Side-chain replacements in a nanobody against an archaeal carboxylesterase

A helical phenylalanine stood out in the modelled binding site on the target, an archaeal carboxylesterase, with the nanobody's CDR1 and CDR2 loops gathered around its ring. CDR3 lay against a neighbouring mix of acidic and hydrophobic residues, while the framework met a strand carrying a tryptophan. All structures here were computed, so every binding effect is a prediction rather than a measurement.

Target sequence: MRDPLVVEPSGEHDSSIIWMHGLGASAFDFYDMPRIIQRPGTRWIFPNAPVRPVTLNNGWKMPSWFDIRFLAESPEDRGRECPVEAEESSQIIRSLIQSEHEKGIPYDRIVLVGFSQGGAMSLYTGCRYPNRLGGMICLSGYLLFHDTHMGDSNDANRNTPILICHGNRDDMVPFWAAQESFHFLKEGGWPVDFEEYPIFHEISMSEIEKVGNFLSDILD

Starting nanobody: QVQLQESGGGLVQPGGSLRLSCAASGFTFSDYVMSWVRQAPGEGREWVSDINPDGDLAFYADSVKGRFTIARDNVKNTLYLLMDSLKSDDTAVYYCARPSRKYRYGSPNSFHWGQGTQVTVSS

The predicted pose of the binder on its target:
């Protein structure tokens, strides 16, 4: 595993954010978020996904949290994400959570954030984590493995706040996938908030402001 | 209008060195993360390295770490890859790549690609 990129707090360390990038990207993608959101006591961790072949991209080797076999065309499309690789990547994220806790940060002061594939990892890992986290944020992503989610979830995070943000013109992760994820979590009893934006597979400044406000609501 | 032109490839013996260049135009070069990606004969493309806009931080694939160095010159709008201790497994076409959007993070389908430069390490 490549070393994560870390932005140290400018004040006394009182919280931590682990932010997962999207398919084919790197820890650099969101490295400017600490400057934009500005949380003095927060340590920001930007891990790099393992380099692996991606079936959807003709077997190209790139940073990827899990393999994707094909683009989803409807809610009935199943089996496109690799469960073994998702779990392997989740163990990487769990080790980062544990490392922050060992530095003295309570688990409920650690927030998972991710974009696209990384957003899926935020929800996958956070809902399964055995200690109460501060929150999970899924940006332009979706919920993995609906059929097994309820059975795999850990009660420790059943009341953990979740934020889902999505572009309603997203041409990579269709908007219906975000809506399905939101409805599944809401009907399952998770405290989930949902915000849509008139954008594609991307992040807007209004969306970043929403993320900042959500972080303040749960950490301040 | 985004143009990326790689150069500096060639034939080299195992253990040798090469320096690749990528001339960039049609965009504000210093605003973007830049990447090297390679494609060996008969295989898919493989990410090699990324460098941040300022040029002071870089990541490498495990297969090249310790042997390759990525660098950039934001005055000349040029990306570099210094390749040392070359092996036959490094034989590939090397591509310069830029994300399609400055503030839109994510998908590999969102990159502009150069035409590539051939590196051949003789066995």
């Amino acid at each position: 595993m490549r070393d994560p990129l870390v932005v140290e707090p400018s004040g006394e360390h009182d919280s931590s954010i682990i932010w997962m990038h999207g398919l084919g990207a790197s820890a650099f993608d969101f490295y400017d978020m600490p400057r934009i959101i500005q949380r003095p006591g927060t340590r920001w961790i930007f891990p790099n996904a393992p380099v692996r072949p991606v079936t959807l991209n003709n077997g190209w080797k790139m940073p990827s949290w899990f393999d994707i076999r094909f683009l989803a065309e409807s809610p009935e499309d199943r089996g496109r994400e690799c469960p073994v690789e998702a779990e392997e990547s989740s163990q990487i994220i769990r080790s980062l959570i544990q490392s922050e806790h060992e530095k003295g940060i309570p688990y409920d002061r650690i927030v998972l954030v991710g974009f696209s594939q990384g957003g899926a990892m935020s929800l996958y890992t956070g809902c399964r984590y055995p200690n109460r986290l501060g929150g999970m944020i899924c940006l332009s992503g979706y919920l993995l493995f609906h059929d097994t989610h309820m059975g795999d979830s850990n009660d420790a995070n059943r009341n953990t706040p979740i934020l889902i943000c999505h572009g309603n013109r997203d041409d990579m992760v269709p908007f219906w996938a975000a809506q399905e994820s939101f409805h599944f979590l809401k009907e399952g009893g998770w405290p989930v908030d949902f915000e849509e934006y008139p954008i594609f597979h991307e992040i807007s400044m209004s969306e970043i402001e929403k993320v900042g406000n959500f972080l303040s609501d749960i950490l301040d | 209008q985004v143009q990326l032109q790689e150069s500096g490839g060639g034939l080299v013996q195992p253990g040798g060195s090469l320096r690749l260049s990528c001339a960039a135009s049609g965009f504000t070069f210093s605003d973007y993360v830049m990447s090297w990606v390679r494609q060996a004969p008969g295989e898919g493309r493989e990410w090699v390295s990324d460098i941040n806009p300022d040029g002071d931080l870089a990541f490498y694939a495990d297969s090249v770490k310790g042997r390759f160095t990525i660098a950039r010159d934001n005055v000349k709008n040029t990306l570099y890859l210094l390749m040392d201790s070359l092996k036959s497994d490094d034989t590939a076409v090397y591509y310069c790549a830029r994300p399609s959007r400055k503030y839109r993070y994510g998908s590999p389908n969102s990159f502009h690609w150069g035409q590539g430069t051939q590196v051949t390490v003789s066995s």

Residues are numbered sequentially along each chain, not by an antibody scheme. Each mutant was made from, and compared with, the best design so far, called the template.

1. With P108→F in CDR3, the target was predicted to be held about as tightly as before. Proline had touched the target's L23, G24 and M62, whereas phenylalanine kept M62 and exchanged the others for W60. The trade apparently came out even, and the starting design remained the template.

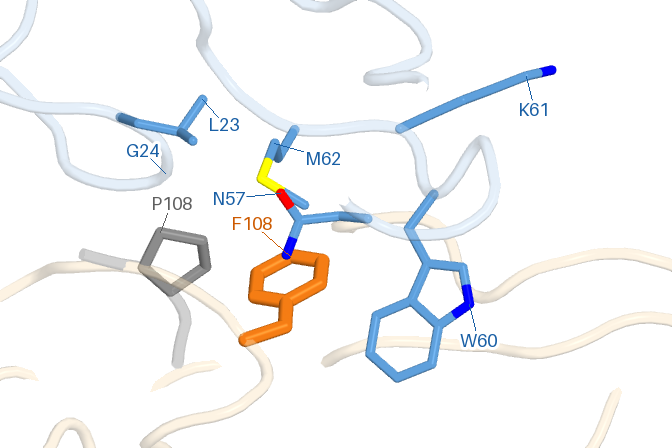
P108→F near target L23, G24, W60 and M62, with the old side chain gray, the new one orange and target residues blue. The close-ups each come from a single predicted structure, whose polar contacts are dashed; the text counts only contacts that most of the models share.

2. The V33→I mutant, altered in CDR1, was predicted to engage the target far more strongly than the template did. Valine had met only the target's F28, while isoleucine, one carbon larger, also reached D29. The pose shifted, and binder R101 exchanged its salt bridge to target E202 for one to D171 and a hydrogen bond to the H201 backbone. Both a fuller fit against the helix and the reseated CDR3 may have helped. This mutant became the template.

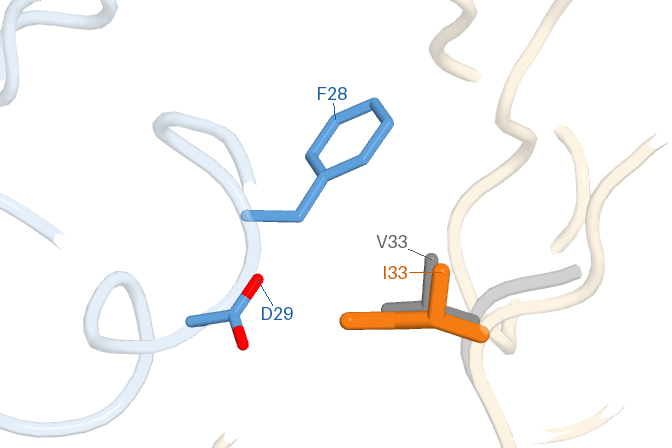
V33→I beside target F28 and D29.

3. For I33→Y, binding was expected to fall sharply. Tyrosine kept the target's F28 but lost D29, and binder Y103 parted from target F115. The space beside the helix probably suited a compact aliphatic group better than a long, rigid ring, and I33 was retained.

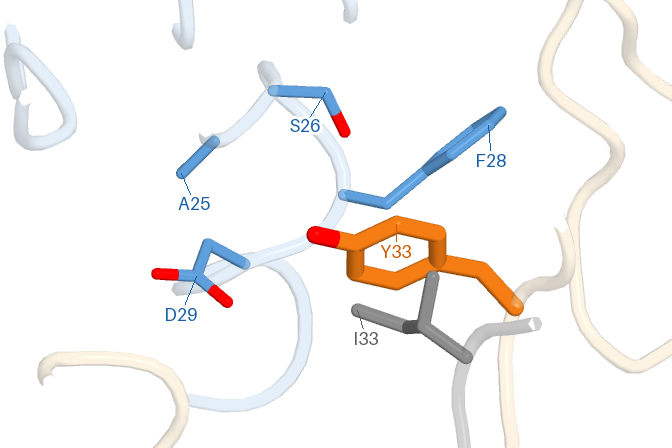
I33→Y beside target A25, S26, F28 and D29.

4. With F59→I in CDR2, the predicted hold on the target was much weaker. The phenyl ring had spread across target R2, L5, S26, A27, F28 and N48, of which isoleucine reached only F28 and N48. Binder R101 also lost its salt bridge. Hydrophobicity alone seemed unable to replace the ring's breadth, so F59 stayed.

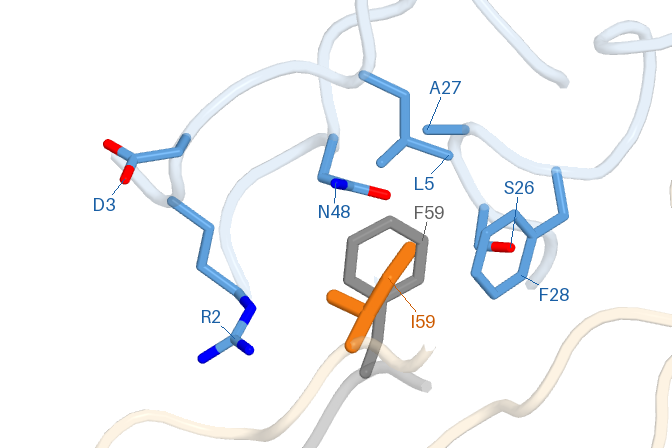
F59→I among target R2, L5, S26, A27, F28 and N48.

5. The D50→T mutant, altered in CDR2, engaged the target less strongly than the template in the prediction. Both side chains touched target F28, but binder I33 lost target D29 and binder R101 lost its hydrogen bond to target H201. Aspartate may have helped position the surrounding loops, and it was kept.

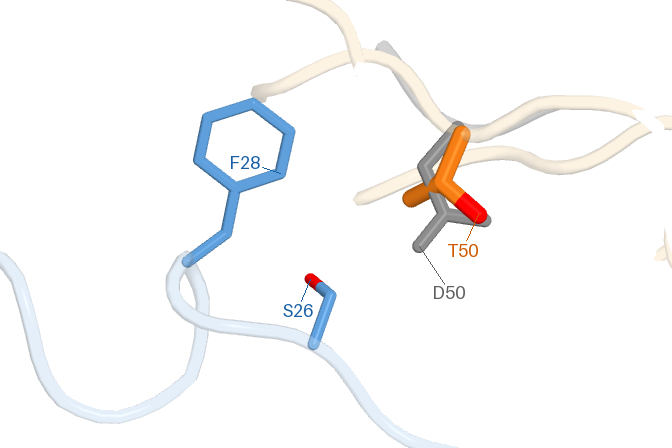
D50→T beside target S26 and F28.

6. For D54→K in CDR2, binding was expected to rise. Neither residue made a lasting contact with the target, so contacts did not explain the gain. Reversing the charge might have improved longer-range attraction to this acidic protein. The template now carried V33→I/D54→K.

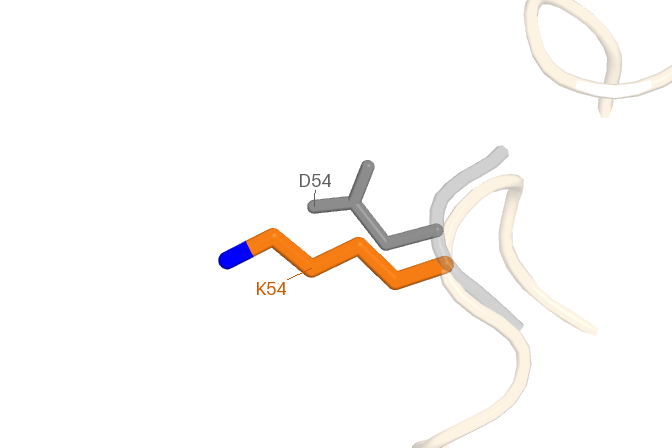
D54→K, with no target residue close enough to be drawn.

7. With S107→Q in CDR3, the target was predicted to be held far more weakly. Serine had only grazed target N57 and W60, whereas glutamine lay against H201. The longer side chain may have been hard to accommodate in this part of the loop, despite its new contact. S107 was retained.

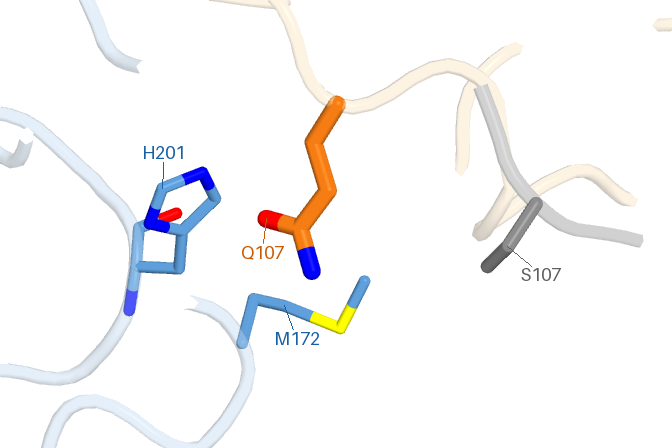
S107→Q near target M172 and H201, with the old binder laid onto the new pose.

8. The Y103→R mutant, altered in CDR3, was computed to engage the target far less strongly than the template. Tyrosine had nestled among target D29, F30, M33, F115 and I203, a largely hydrophobic pocket. Arginine instead formed a salt bridge with target D32, and the pose shifted. An ion pair was probably poor compensation for withdrawing the ring, and Y103 stayed.

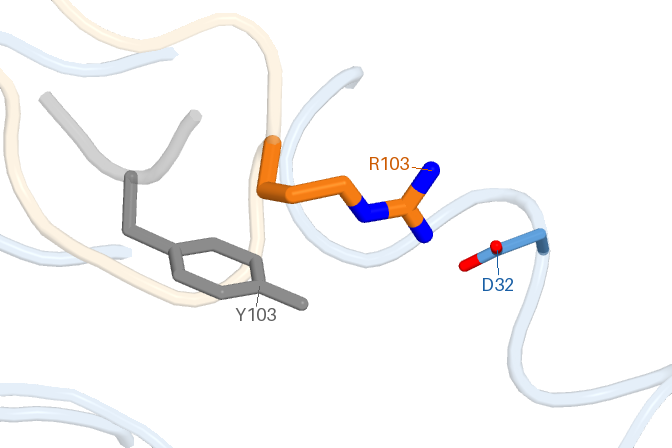
Y103→R near target D32, with the old binder laid onto the new pose.

9. For R104→N in CDR3, binding was expected to fall. Arginine had rested on target A25, hydrogen-bonded to S26 and held D29 through both a salt bridge and a backbone hydrogen bond. The shorter, neutral asparagine touched target H201 instead. Binder Y105 picked up a hydrogen bond to target D29, apparently an incomplete substitute, and R104 was kept.

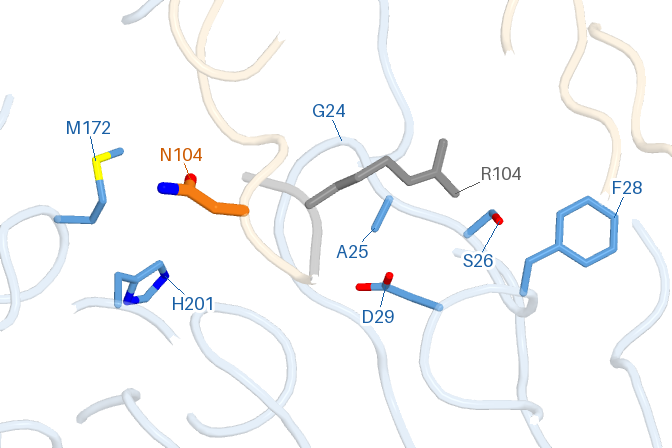
R104→N among target A25, S26, D29 and H201.

10. With G106→I in CDR3, the modelled grip on the target was much weaker. Glycine's backbone hydrogen bonds to target L23 and N57 survived, and isoleucine added packing against L23, G24 and M62, so the contacts alone did not explain the loss. Glycine can adopt backbone angles that strain other residues, which may have mattered here. The template was unchanged.

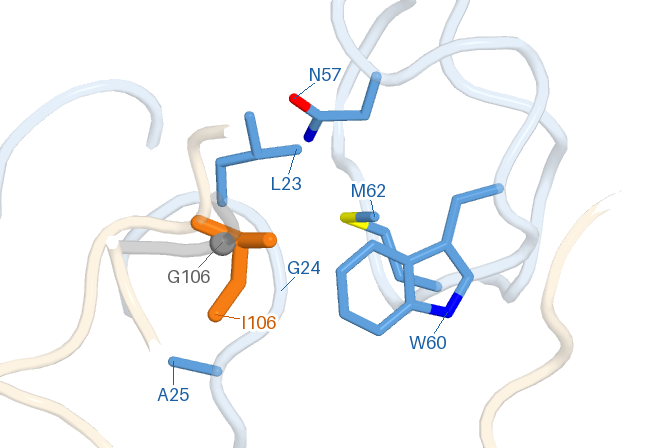
G106→I among target L23, G24, N57 and M62.

11. The N109→I mutant, also in CDR3, was predicted to engage the target far less strongly than the template. Asparagine had no regular partner, while isoleucine reached target M172. The pose moved, separating binder F59 from target S26, binder R101 from D171 and binder Y103 from F30. The new hydrophobic contact probably cost more than it contributed, and the replacement was dropped.

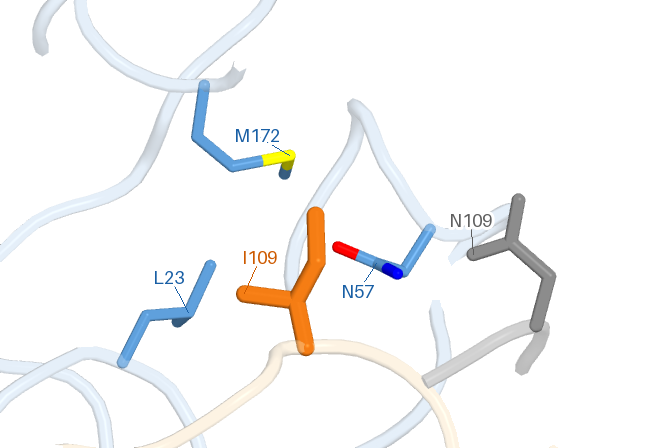
N109→I near target L23, N57 and M172, with the old binder laid onto the new pose.

12. For F59→K, binding was expected to drop steeply. The mutant could not be placed reliably on the target, so its contacts could not be read. As with isoleucine, losing the broad ring over target L5, A27 and F28 was a plausible cause. The template kept F59.

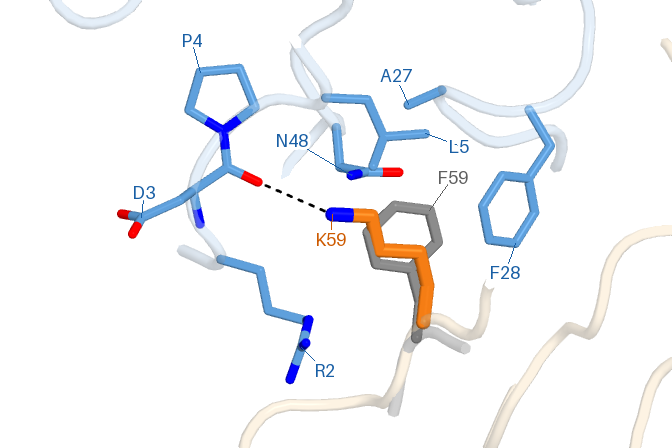
F59→K with target R2, L5, A27, F28 and N48.

13. With Y103→W, the target was predicted to be held much less tightly. Tryptophan kept target F30 and M33 and hydrogen-bonded to the D29 backbone, but met I36 and I208 in place of F115 and I203. Binder R101 also switched from target D171 back to E202. The larger ring apparently could not sit as tyrosine had, and it was not adopted.

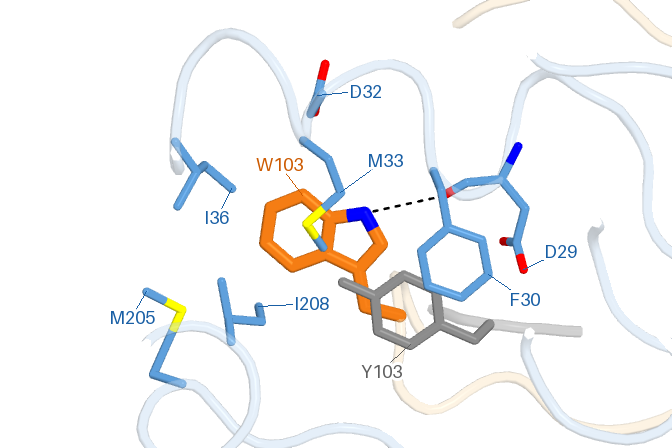
Y103→W among target D29, F30, M33, I36 and I208.

14. The Y103→H mutant engaged the target far less strongly than the template in the prediction. Histidine gave up tyrosine's pocket contacts and merely brushed target D32. Binder Y105 moved onto target F30 and F115, abandoning M172 and H201. Taken with arginine and tryptophan, this smaller, more polar ring suggested that the pocket selected for both shape and hydrophobic surface. Y103 remained.

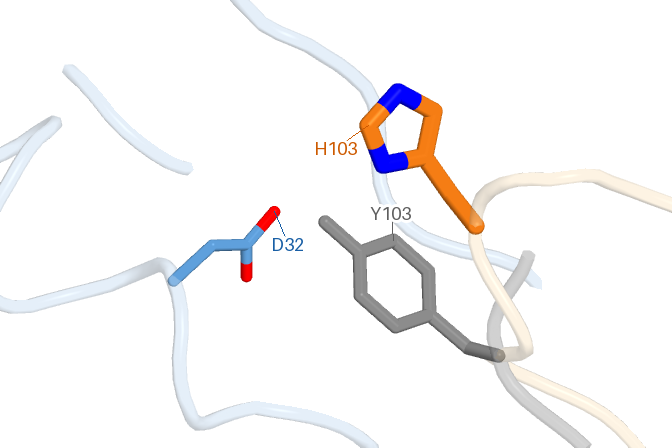
Y103→H near target D32, with the old binder laid onto the new pose.

15. For N109→D, binding was expected to rise. Neither residue touched the target consistently, leaving the gain unexplained by contacts. Unlike isoleucine, aspartate preserved asparagine's shape and polar character, and its charge might have steadied the arginine-rich CDR3. It joined I33 and K54 in the template.

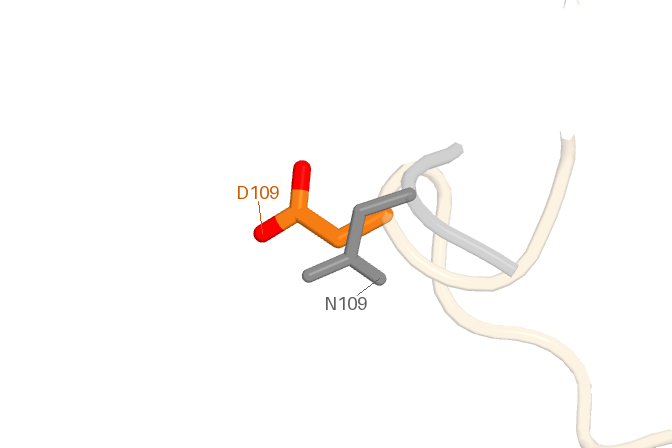
N109→D, with no target residue near enough to be shown.

16. With G106→L, the computed hold on the target was far weaker. Leucine preserved the backbone hydrogen bonds to target L23 and N57 and added contact with G24 and M62, while binder F111 lost target W60. As with isoleucine, a bulky side chain may have strained or crowded the loop. Glycine stayed.

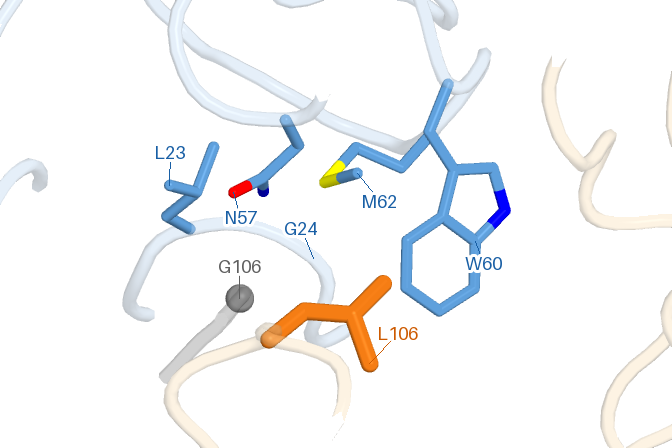
G106→L among target L23, G24, N57, W60 and M62.

17. The A58→L mutant, altered in CDR2, was predicted to engage the target much less strongly than the template. Both residues only skimmed target F28, but binder D50 lost its hydrogen bond to target S26. Extra bulk between binder L57 and F59 may have disturbed CDR2, although the contacts explained little of so large a loss. A58 was kept.

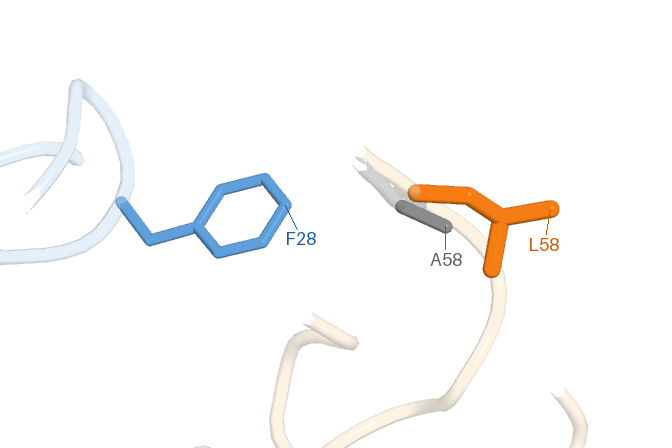
A58→L beside target F28.

The best design in the series was V33→I/D54→K/N109→D. It was predicted to bind far better than the start, and its interface was modelled with confidence.

Final nanobody: QVQLQESGGGLVQPGGSLRLSCAASGFTFSDYIMSWVRQAPGEGREWVSDINPKGDLAFYADSVKGRFTIARDNVKNTLYLLMDSLKSDDTAVYYCARPSRKYRYGSPDSFHWGQGTQVTVSS

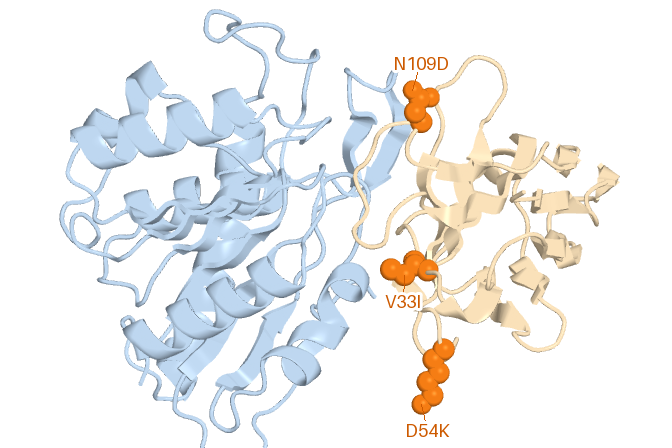
The whole final complex, with the target pale blue, the binder pale orange and the side chains that differ from the start as orange spheres.

Overall, the predictions favored a binder that surrounded target F28 with a medium-sized aliphatic side chain at 33, aspartate at 50 and a broad aromatic ring at 59. In CDR3 they favored tyrosine at 103 for the pocket lined by target F30, M33, F115 and I203, and arginine at 104 to pair with target D29. Binder R101 and K102 formed further salt bridges, and framework V37, R45, W47 and W113 lay along the target's W60 strand, though none of these was varied.

Away from direct contact, the predictions preferred lysine at binder position 54 and aspartate at 109. They argued against giving up Y103 or F59, placing tyrosine at 33 or isoleucine at 109, and adding bulk at A58, G106 or S107, even where the larger side chain made new contacts.